Researcher: What surface does this binder cover? The target is the catalytic subunit of molybdopterin synthase, from a Verrucomicrobiota bacterium, and the binder is a 76-residue helical miniprotein.
Target sequence: MLFFWEAKLTREPLAPGGPDYRRTEGAVVDFFGVVREFEDDRLIEGIEYEAFESMAERLLAEIAQAAGERYGVSRVILHHRIGFVPAGEPSLFLRVCAERRAAAFRASTEIVEKLKALVPIWKHPVYVAAQVT
Starting binder: DADADADADDFRNVRTRDEIFRGIQELLDEYLRDGGGERRKERILKYLKKHKKLMSKSLFKKLKKAVEWFFEEKER

Modelled complex:
Amino acid sequence: MLFFWEAKLTREPLAPGGPDYRRTEGAVVDFFGVVREFEDDRLIEGIEYEAFESMAERLLAEIAQAAGERYGVSRVILHHRIGFVPAGEPSLFLRVCAERRAAAFRASTEIVEKLKALVPIWKHPVYVAAQVT
Amino acid sequence: DADADADADDFRNVRTRDEIFRGIQELLDEYLRDGGGERRKERILKYLKKHKKLMSKSLFKKLKKAVEWFFEEKER
Repeated sequence: MLFFWEAKLTREPLAPGGPDYRRTEGAVVDFFGVVREFEDDRLIEGIEYEAFESMAERLLAEIAQAAGERYGVSRVILHHRIGFVPAGEPSLFLRVCAERRAAAFRASTEIVEKLKALVPIWKHPVYVAAQVT
Repeated sequence: DADADADADDFRNVRTRDEIFRGIQELLDEYLRDGGGERRKERILKYLKKHKKLMSKSLFKKLKKAVEWFFEEKER
């Protein structure tokens, strides 16, 4: 069965285009991990993401492939941004395309959970300096 | 929500981290080239234990889980 996956780290802003809908894919799940403006109750400019890049790319690929095969989805696109990501911008994009929604949601959930638990990517908040009034 | 583990404070210094990661990478490359599943997993886990004091508990647990998961997926 045809299954396409793409997993990568990038230093460029995440700007995925439309999914190019297919007549055989009744479900598309897009997930964006977005940098929030607060960390530890302090305002941040963004997060500096660091990675063990070769191992992180291997694990992203393995996670995408394993989940896609387990749930029988047709496409998985998994991109994580590294370097400085401003608050309000995405650091993670995941697209799962499948025939039916149950498979798409299950694969998406597993991929995000495994990525968070296993992939050697770390965040360093960059805090906004305290303002004097 | 890119709630990737934010344990950046867990690294002792960049040079030590890079050395540990390079060692893990080399052991994984040997496995992918030469095979030896359980024996290779054991060597990588032993390497992590050897360097445990140079990293946080959170980082050690994460790397250990990643190695264990990697070898489990290759068995399937």

Modeller: It covers a greasy patch edged with charge. The target's Phe52, Met55, Leu59, Ile63, Leu118 and Trp122 supply the grease; its Glu48, Glu50, Arg58, Glu62 and Lys116 supply the charge. Binder helices 1 and 3 lie across it. On helix 1, Phe21 rests against target Phe52 and Trp122, while Arg17 pairs with target Glu50. On helix 3, Trp69 spans target Leu59, Ile63 and Leu118, and Lys62 reaches the backbone of target Val119. Structures and outcomes here are all computed, not measured: a model scores each predicted interface, and whether any design really binds is unknown.

Researcher: Take a mutant with two helix 3 replacements, Leu59Ile and Trp69Tyr. Leu59 touches target Trp122, and Trp69 sits in the greasy groove. What happens?

Modeller: The modelled interface improves, and this mutant becomes the running best. Ile59 keeps its contact with target Trp122. Tyr69 still covers target Leu59, Ile63 and Leu118, but gives up Glu62, Ala66 and Lys114. The smaller aromatic ring may fit the groove better, though the whole pose also shifts: binder Ile24 gains target Phe52, Leu63 gains Trp122, and Asp3 loses its salt bridge with Lys116. The two replacements cannot be separated.

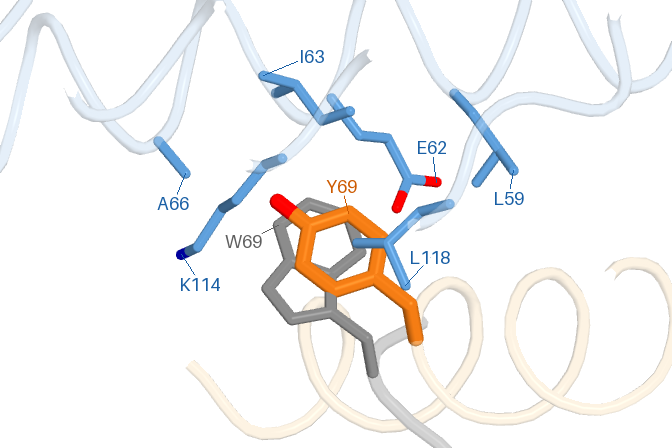
Close-up of Trp69Tyr, with the old side chain gray, the new one orange, and target Leu59, Glu62, Ile63, Ala66, Lys114 and Leu118 blue. Here and below, any dashes link polar atoms that lie close in one sampled model; the text goes by what most predictions agree on, which may be fewer bonds.

Researcher: Next, Asp7Gln on helix 1 with Lys62Tyr on helix 3. Asp7 has no steady contact with the target; Lys62 now bonds to the backbone of target Lys116 and lies against Val119, Pro120 and Trp122.

Modeller: This mutant ranks far lower, so the running best stands. The model finds no trustworthy placement for it, and its new contacts can't be read. Tyrosine lacks lysine's charge and long flexible chain, which may cost the hold on the target's backbone. Asp7 had little to lose, but the pair was tried only together.

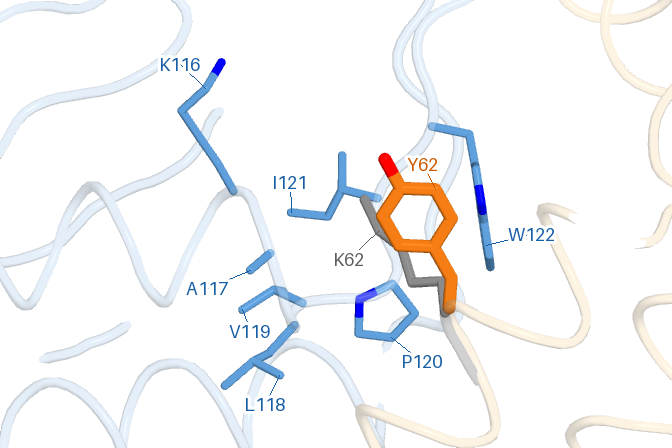
Close-up of Lys62Tyr, laid onto the earlier design's pose, with target Lys116, Ala117, Leu118, Val119, Pro120, Ile121 and Trp122.

Researcher: What about Leu32Met, near the end of helix 1, together with Tyr69Lys? Leu32 only grazes target Arg58.

Modeller: The pair is predicted to be badly damaging and is dropped. Tyr69 was covering target Leu59, Ile63 and Leu118; with lysine there, no dependable pose emerges. A likely reason is that a charged side chain is a poor match for those greasy neighbours. Leu32Met cannot be cleared, since it came along.

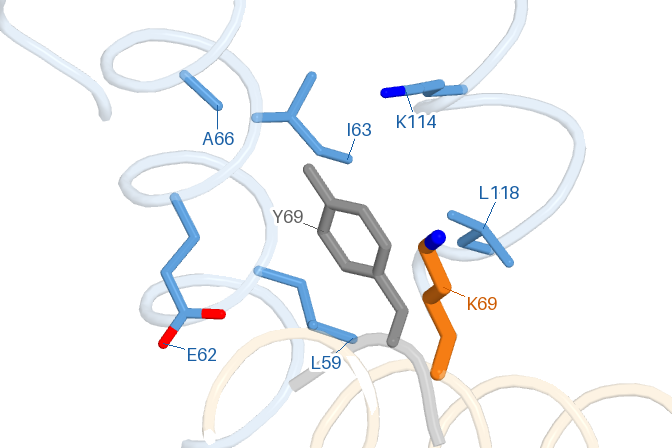
Close-up of Tyr69Lys, with target Leu59, Glu62, Ile63, Ala66, Lys114 and Leu118.

Researcher: Then try an uncharged residue there: Tyr69Met, with Leu28Trp on helix 1 and Val67His on helix 3. Both Leu28 and Val67 face target Met55, Val67 only lightly.

Modeller: The modelled interface deteriorates severely, and the running best is unchanged. Again the binder has no reliable position. Methionine is greasy but not aromatic, so the groove may want a ring as well as grease. Equally, the bulk of Trp28 or the polarity of His67 could be at fault beside Met55; three replacements at once leave this open.

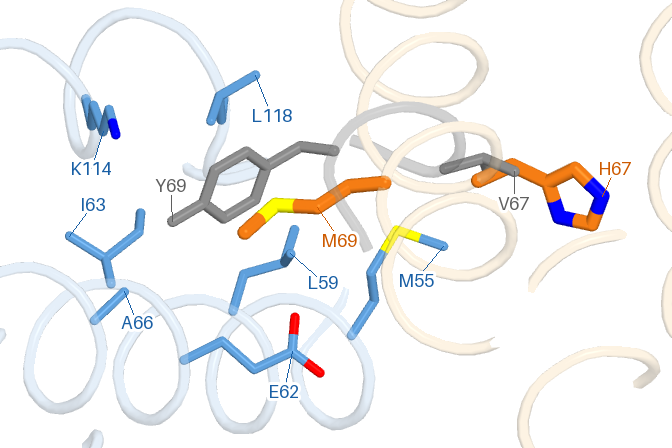
Close-up of Tyr69Met and Val67His, with target Met55, Leu59, Glu62, Ile63, Ala66, Lys114 and Leu118.

Researcher: Now Ile24Asp, Gln25Asp and Ala66Met. Ile24 lies on target Phe52, Gln25 touches Phe52 and bonds to Ser54, and Ala66 is lightly placed among target Met55, Leu59, Leu118 and Pro120.

Modeller: Far worse, by the model's ranking; none of the three is kept. No convincing pose remains to show where they end up. Asp24 would put a charge where a greasy side chain met an aromatic ring, a plausible cause. The shares of Asp25 and the larger Met66 are unknown.

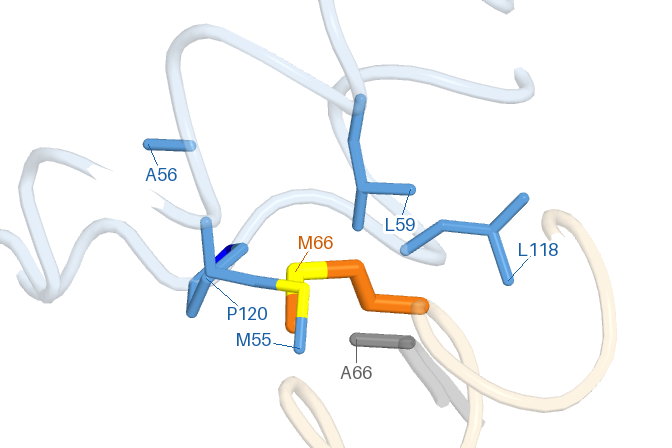
Close-up of Ala66Met, laid onto the earlier design's pose, with target Met55, Ala56, Leu59, Leu118 and Pro120.

Researcher: Does a polar residue do any better at 66? This mutant has Ala66Asn and Phe70Met, both on helix 3. Phe70 lies over target Arg58 and Leu59.

Modeller: It ranks far lower too, and the running best carries on. The prediction gives no firm placement. Asparagine is larger than alanine, and methionine gives up Phe70's aromatic ring; either could weaken the fit, and the trial does not say which matters.

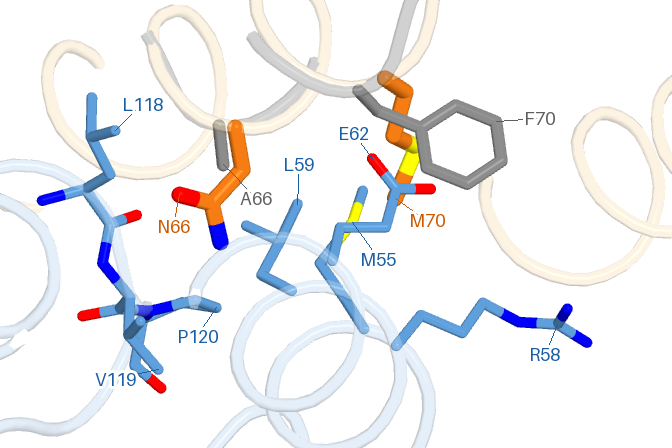
Close-up of Ala66Asn and Phe70Met, laid onto the earlier design's pose, with target Met55, Arg58, Leu59, Glu62, Leu118, Val119 and Pro120.

Researcher: Return to helix 1: Asp7Phe, Ile24Phe and Gln25Lys. This keeps position 24 greasy but makes it bigger, and puts a positive charge at 25.

Modeller: The mutant is predicted to be damaging, though less drastically than the previous one, and is not kept. Ile24's contact with target Phe52 and Gln25's bond to Ser54 can no longer be placed with confidence. Extra size at 24 or charge at 25 may be unwelcome, but the contacts cannot settle it.

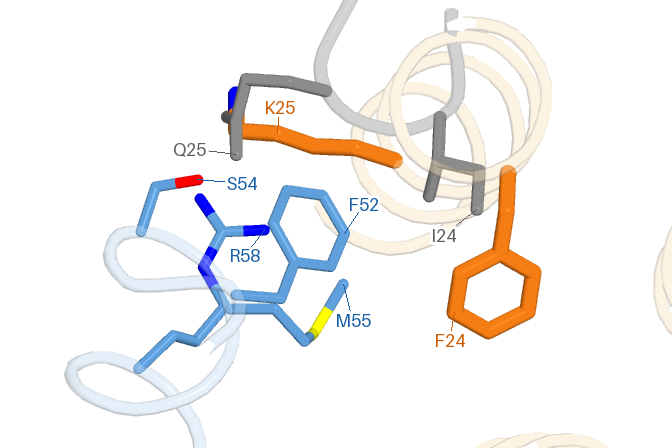
Close-up of Gln25Lys and Ile24Phe, with target Phe52, Ser54, Met55 and Arg58.

Researcher: Consider Phe21Leu with Asp29Ser, also on helix 1. Phe21 sits on target Phe52 and Trp122; Asp29 makes a salt bridge with target Arg58.

Modeller: The modelled interface deteriorates sharply, and both replacements are discarded. Leucine is greasy but has no ring to set against the two target aromatics, while serine cannot carry the charge that paired with Arg58. Either loss fits the result, and no settled pose distinguishes them.

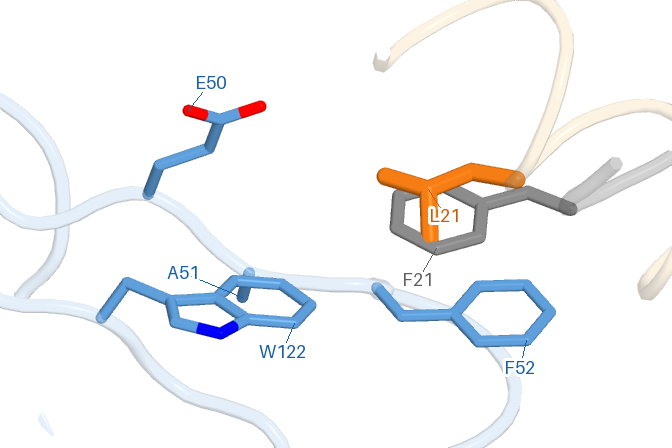
Close-up of Phe21Leu, with target Glu50, Ala51, Phe52 and Trp122.

Researcher: And if the charge at 29 is reversed? The mutant is Asp29Arg with Asp9Ser; Asp9 has no steady target contact.

Modeller: It ranks lower, so Asp29 and Asp9 stay. Arg29 would replace an attraction to target Arg58 with a repulsion between like charges, the likeliest reason. The binder's placement is uncertain, however, and Asp9Ser was not tested apart.

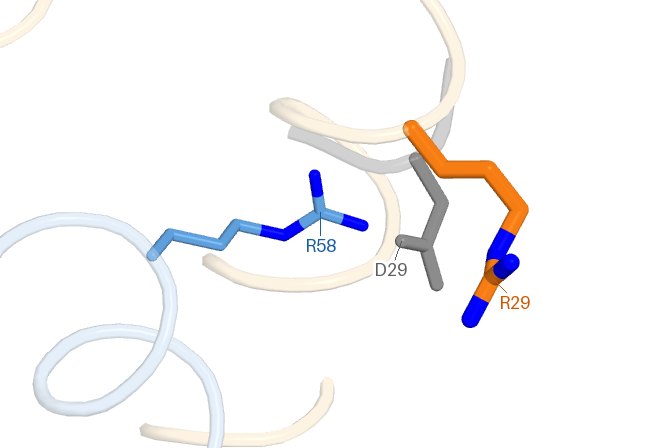
Close-up of Asp29Arg, with target Arg58.

Researcher: Next, Arg17Tyr and Leu32Tyr on helix 1, plus Ala66Leu on helix 3. Arg17 pairs with target Glu50.

Modeller: A large drop in the ranking; the running best holds. Tyr17 has no positive charge to offer Glu50, so the lost salt bridge probably hurts. Leu66 is also larger than the alanine it replaces. With no credible pose for the triple mutant, blame cannot be divided.

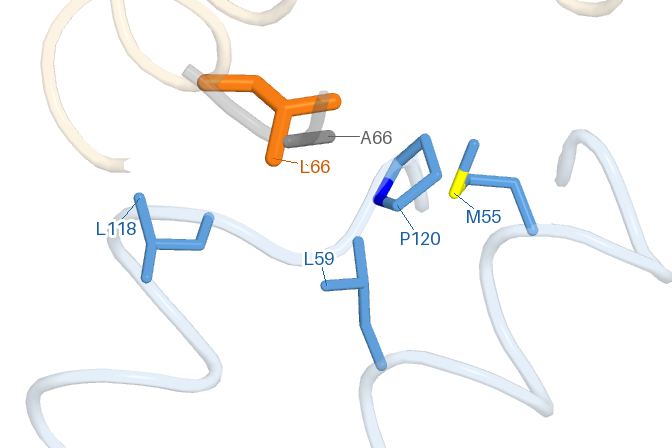
Close-up of Ala66Leu, with target Met55, Leu59, Leu118 and Pro120.

Researcher: Here are two positions seen before in other company: Asp7Phe and Asp29Pro.

Modeller: They are tolerated: the ranking is about level, so neither is carried forward. Phe7 still finds no steady partner. Asp29's salt bridge disappears, but Pro29's backbone bonds to target Arg58, which may compensate. This makes Asp7Phe a less likely culprit in the earlier triple mutant and suggests that Asp29's charge is not essential.

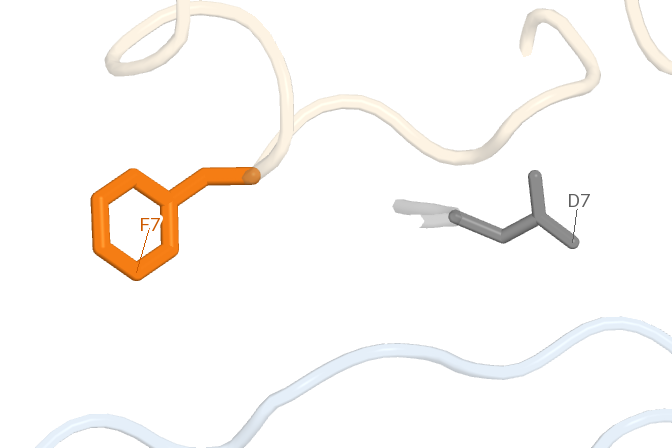
Close-up of Asp7Phe, with the old binder laid onto the new pose; no target residue is close enough to be drawn.

Researcher: What do Leu63Val and Val67Lys do on helix 3? Leu63 rests on target Trp122, and Val67 brushes Met55.

Modeller: The modelled interface deteriorates, and the running best remains. Val63 keeps Trp122 and adds Phe52, but Lys67 loses Met55. Elsewhere Phe11 gains target Glu48, while Arg17's packing on Glu50, Leu28's on Met55 and Tyr69's on Ile63 all go. Lysine's charge suits greasy Met55 poorly, one possible cause of the looser fit.

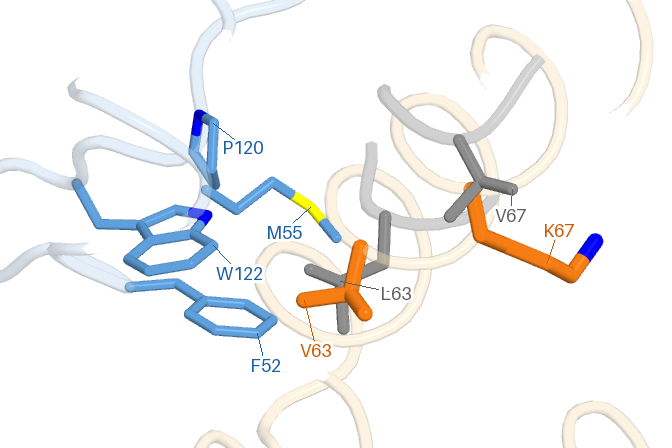
Close-up of Leu63Val and Val67Lys, with target Phe52, Met55, Pro120 and Trp122.

Researcher: Try Val14Arg on helix 1 with Ser58Arg and Ala66Ser on helix 3. Neither Val14 nor Ser58 has a steady target contact.

Modeller: This mutant ranks far higher and becomes the running best. Arg14 forms a salt bridge with target Glu50, as opposite charges should. Arg58 bonds to target His124 and to the backbone of Lys123. Ser66 stays small, touches Pro120 and bonds to the backbone of Leu118. Phe11 also gains Glu48 and His124, and Lys62 the backbone of Ile121. The gain belongs to the set; no single replacement can claim it.

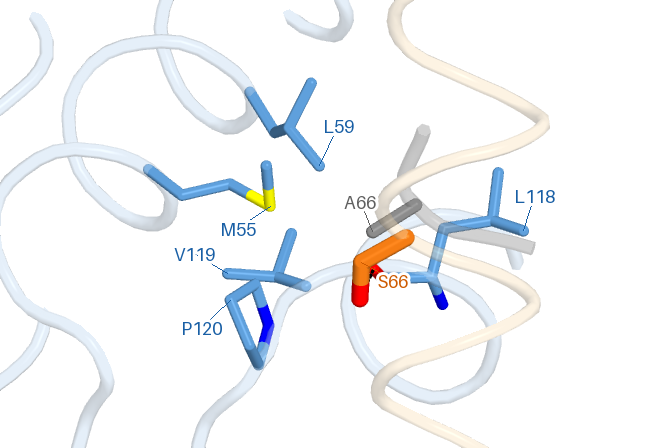
Close-up of Ala66Ser, with target Met55, Leu59, Leu118, Val119 and Pro120.

Researcher: On that background, take Gly37Thr in a loop and Glu73Ile on helix 3. Gly37 is away from the target; Glu73 lies near target Glu62.

Modeller: The modelled interface improves again, and both replacements are carried forward. Ile73 packs against Glu62, where Glu73 had set one negative charge near another; relieving that repulsion is a reasonable explanation. Thr37 still touches nothing on the target. Small shifts follow: Phe70 trades Leu59 for Met55, and Val67 leaves Met55.

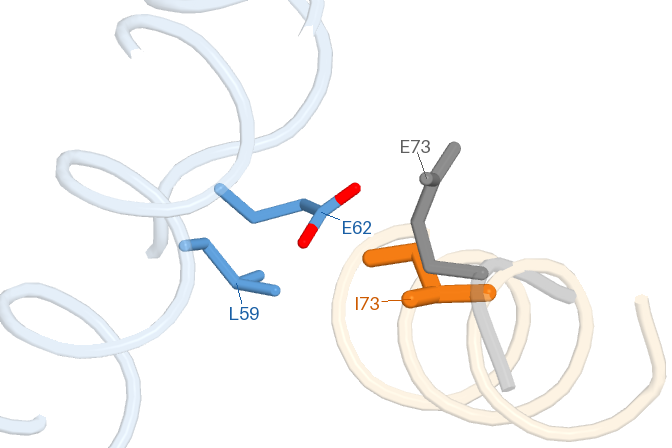
Close-up of Glu73Ile, with target Leu59 and Glu62.

Researcher: Could Leu32Glu make use of target Arg58? It comes with His51Asn on helix 2, away from the interface.

Modeller: The ranking hardly moves, so the running best is kept. Glu32 does form a salt bridge with Arg58, yet this brings no predicted gain. Val67 regains Met55 as Phe70 loses it, and Asn51 remains uninvolved. The contacts do not show why the new charge pair adds nothing.

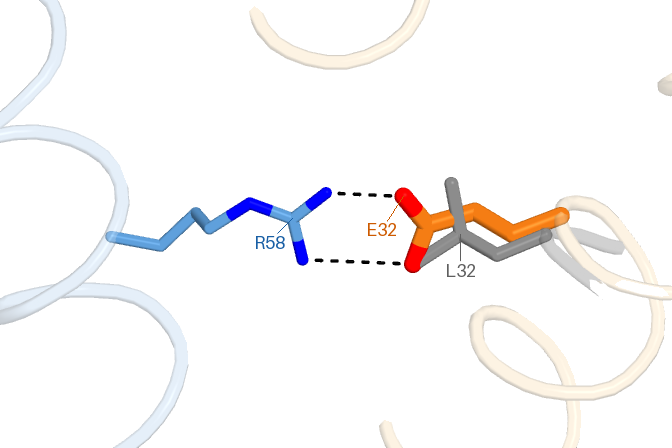
Close-up of Leu32Glu, with target Arg58.

Researcher: And Arg15Ala on helix 1 with Lys43Arg's reverse, Arg43Lys, on helix 2?

Modeller: Tolerated, with no real change, and not carried forward. Neither position has a steady target contact before or after, which probably explains the indifference.

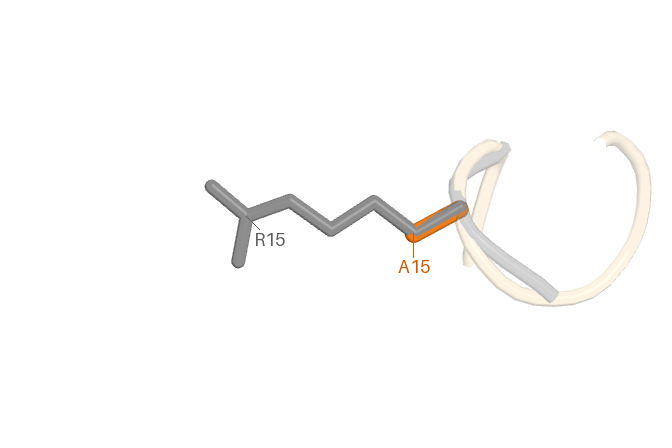
Close-up of Arg15Ala; no target residue is close enough to be drawn.

Researcher: Now Asp18Ala, Lys52Arg and Lys74Asn, on helices 1, 2 and 3. Asp18 sits near target Glu50 and Lys74 near target Arg58, each facing its own kind of charge.

Modeller: This mutant ranks about level, and the running best stays. Both like-charge encounters are eased, and Asp7 gains a bond to target Tyr127. But Arg14 loses its salt bridge with Glu48 and its packing on Glu50, which may cancel the benefit. Arg52 touches nothing.

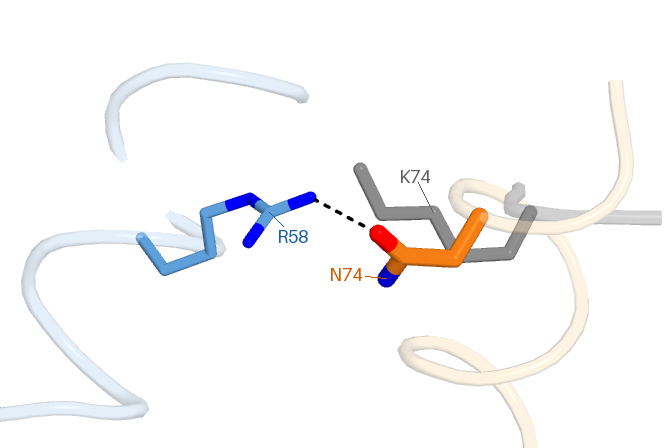
Close-up of Lys74Asn, with target Arg58.

Researcher: What follows from Asp10Gln on helix 1 and Ser66Pro on helix 3? Asp10 grazes target His124.

Modeller: The pair is predicted to be severely damaging, and the running best is retained. Pro66 touches target Met55 and Leu59 but has no side-chain hydroxyl to replace Ser66's bond to Leu118's backbone, a likely part of the cost. Arg14 also loses Glu48 and Glu50. Asp29 regains Arg58 and Phe70 regains Leu59, without rescuing the ranking.

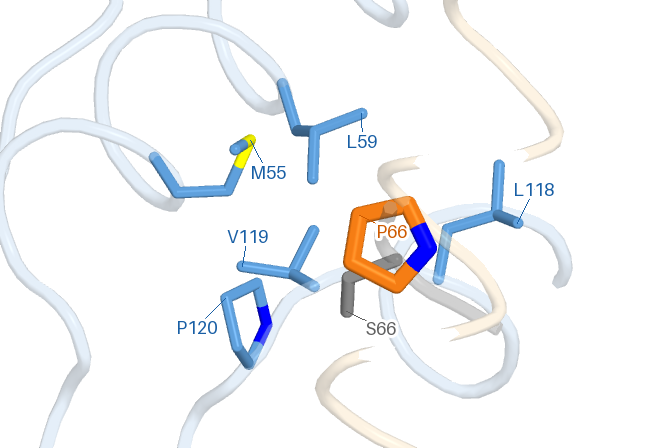
Close-up of Ser66Pro, with target Met55, Leu59, Leu118, Val119 and Pro120.

Researcher: Which design is the overall best?

Modeller: The one that gained Gly37Thr and Glu73Ile, on top of Leu59Ile, Trp69Tyr, Val14Arg, Ser58Arg and Ala66Ser. It ranks far above the start, with a confidently predicted interface.
Final binder: DADADADADDFRNRRTRDEIFRGIQELLDEYLRDGGTERRKERILKYLKKHKKLMSKRIFKKLKKSVEYFFEIKER

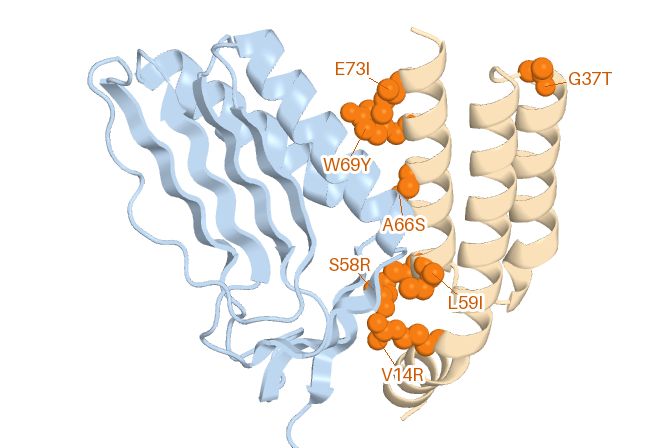
The whole final complex, with the target pale blue, the binder pale orange, and the side chains that differ from the start as orange spheres.

Researcher: So what does this target want from a binder?

Modeller: The predictions favor an aromatic ring at binder position 69, over target Leu59, Ile63 and Leu118; tyrosine is in the best design, and mutants with lysine or methionine fail. They also favor keeping Phe21 against Phe52 and Trp122, Ile24 and Gln25 by Phe52 and Ser54, and Phe70 near Met55 and Arg58, though the failures there involved several replacements.

Arginines at 14 and 17 suit target Glu48 and Glu50, and Arg58 suits the Lys123 and His124 edge. Lys62 looks worth keeping for its backbone bonds. Position 66 favors something small: serine is in the best design, alanine is workable, and mutants with methionine, asparagine, leucine or proline all rank far lower. At 73, a greasy residue looks better than a negative charge beside Glu62.

Avoid charge in the greasy groove and arginine at 29, facing target Arg58. Positions 15 and 43 look free to vary. Most of these lessons come from combined replacements, so they are leads to test one at a time, not settled rules.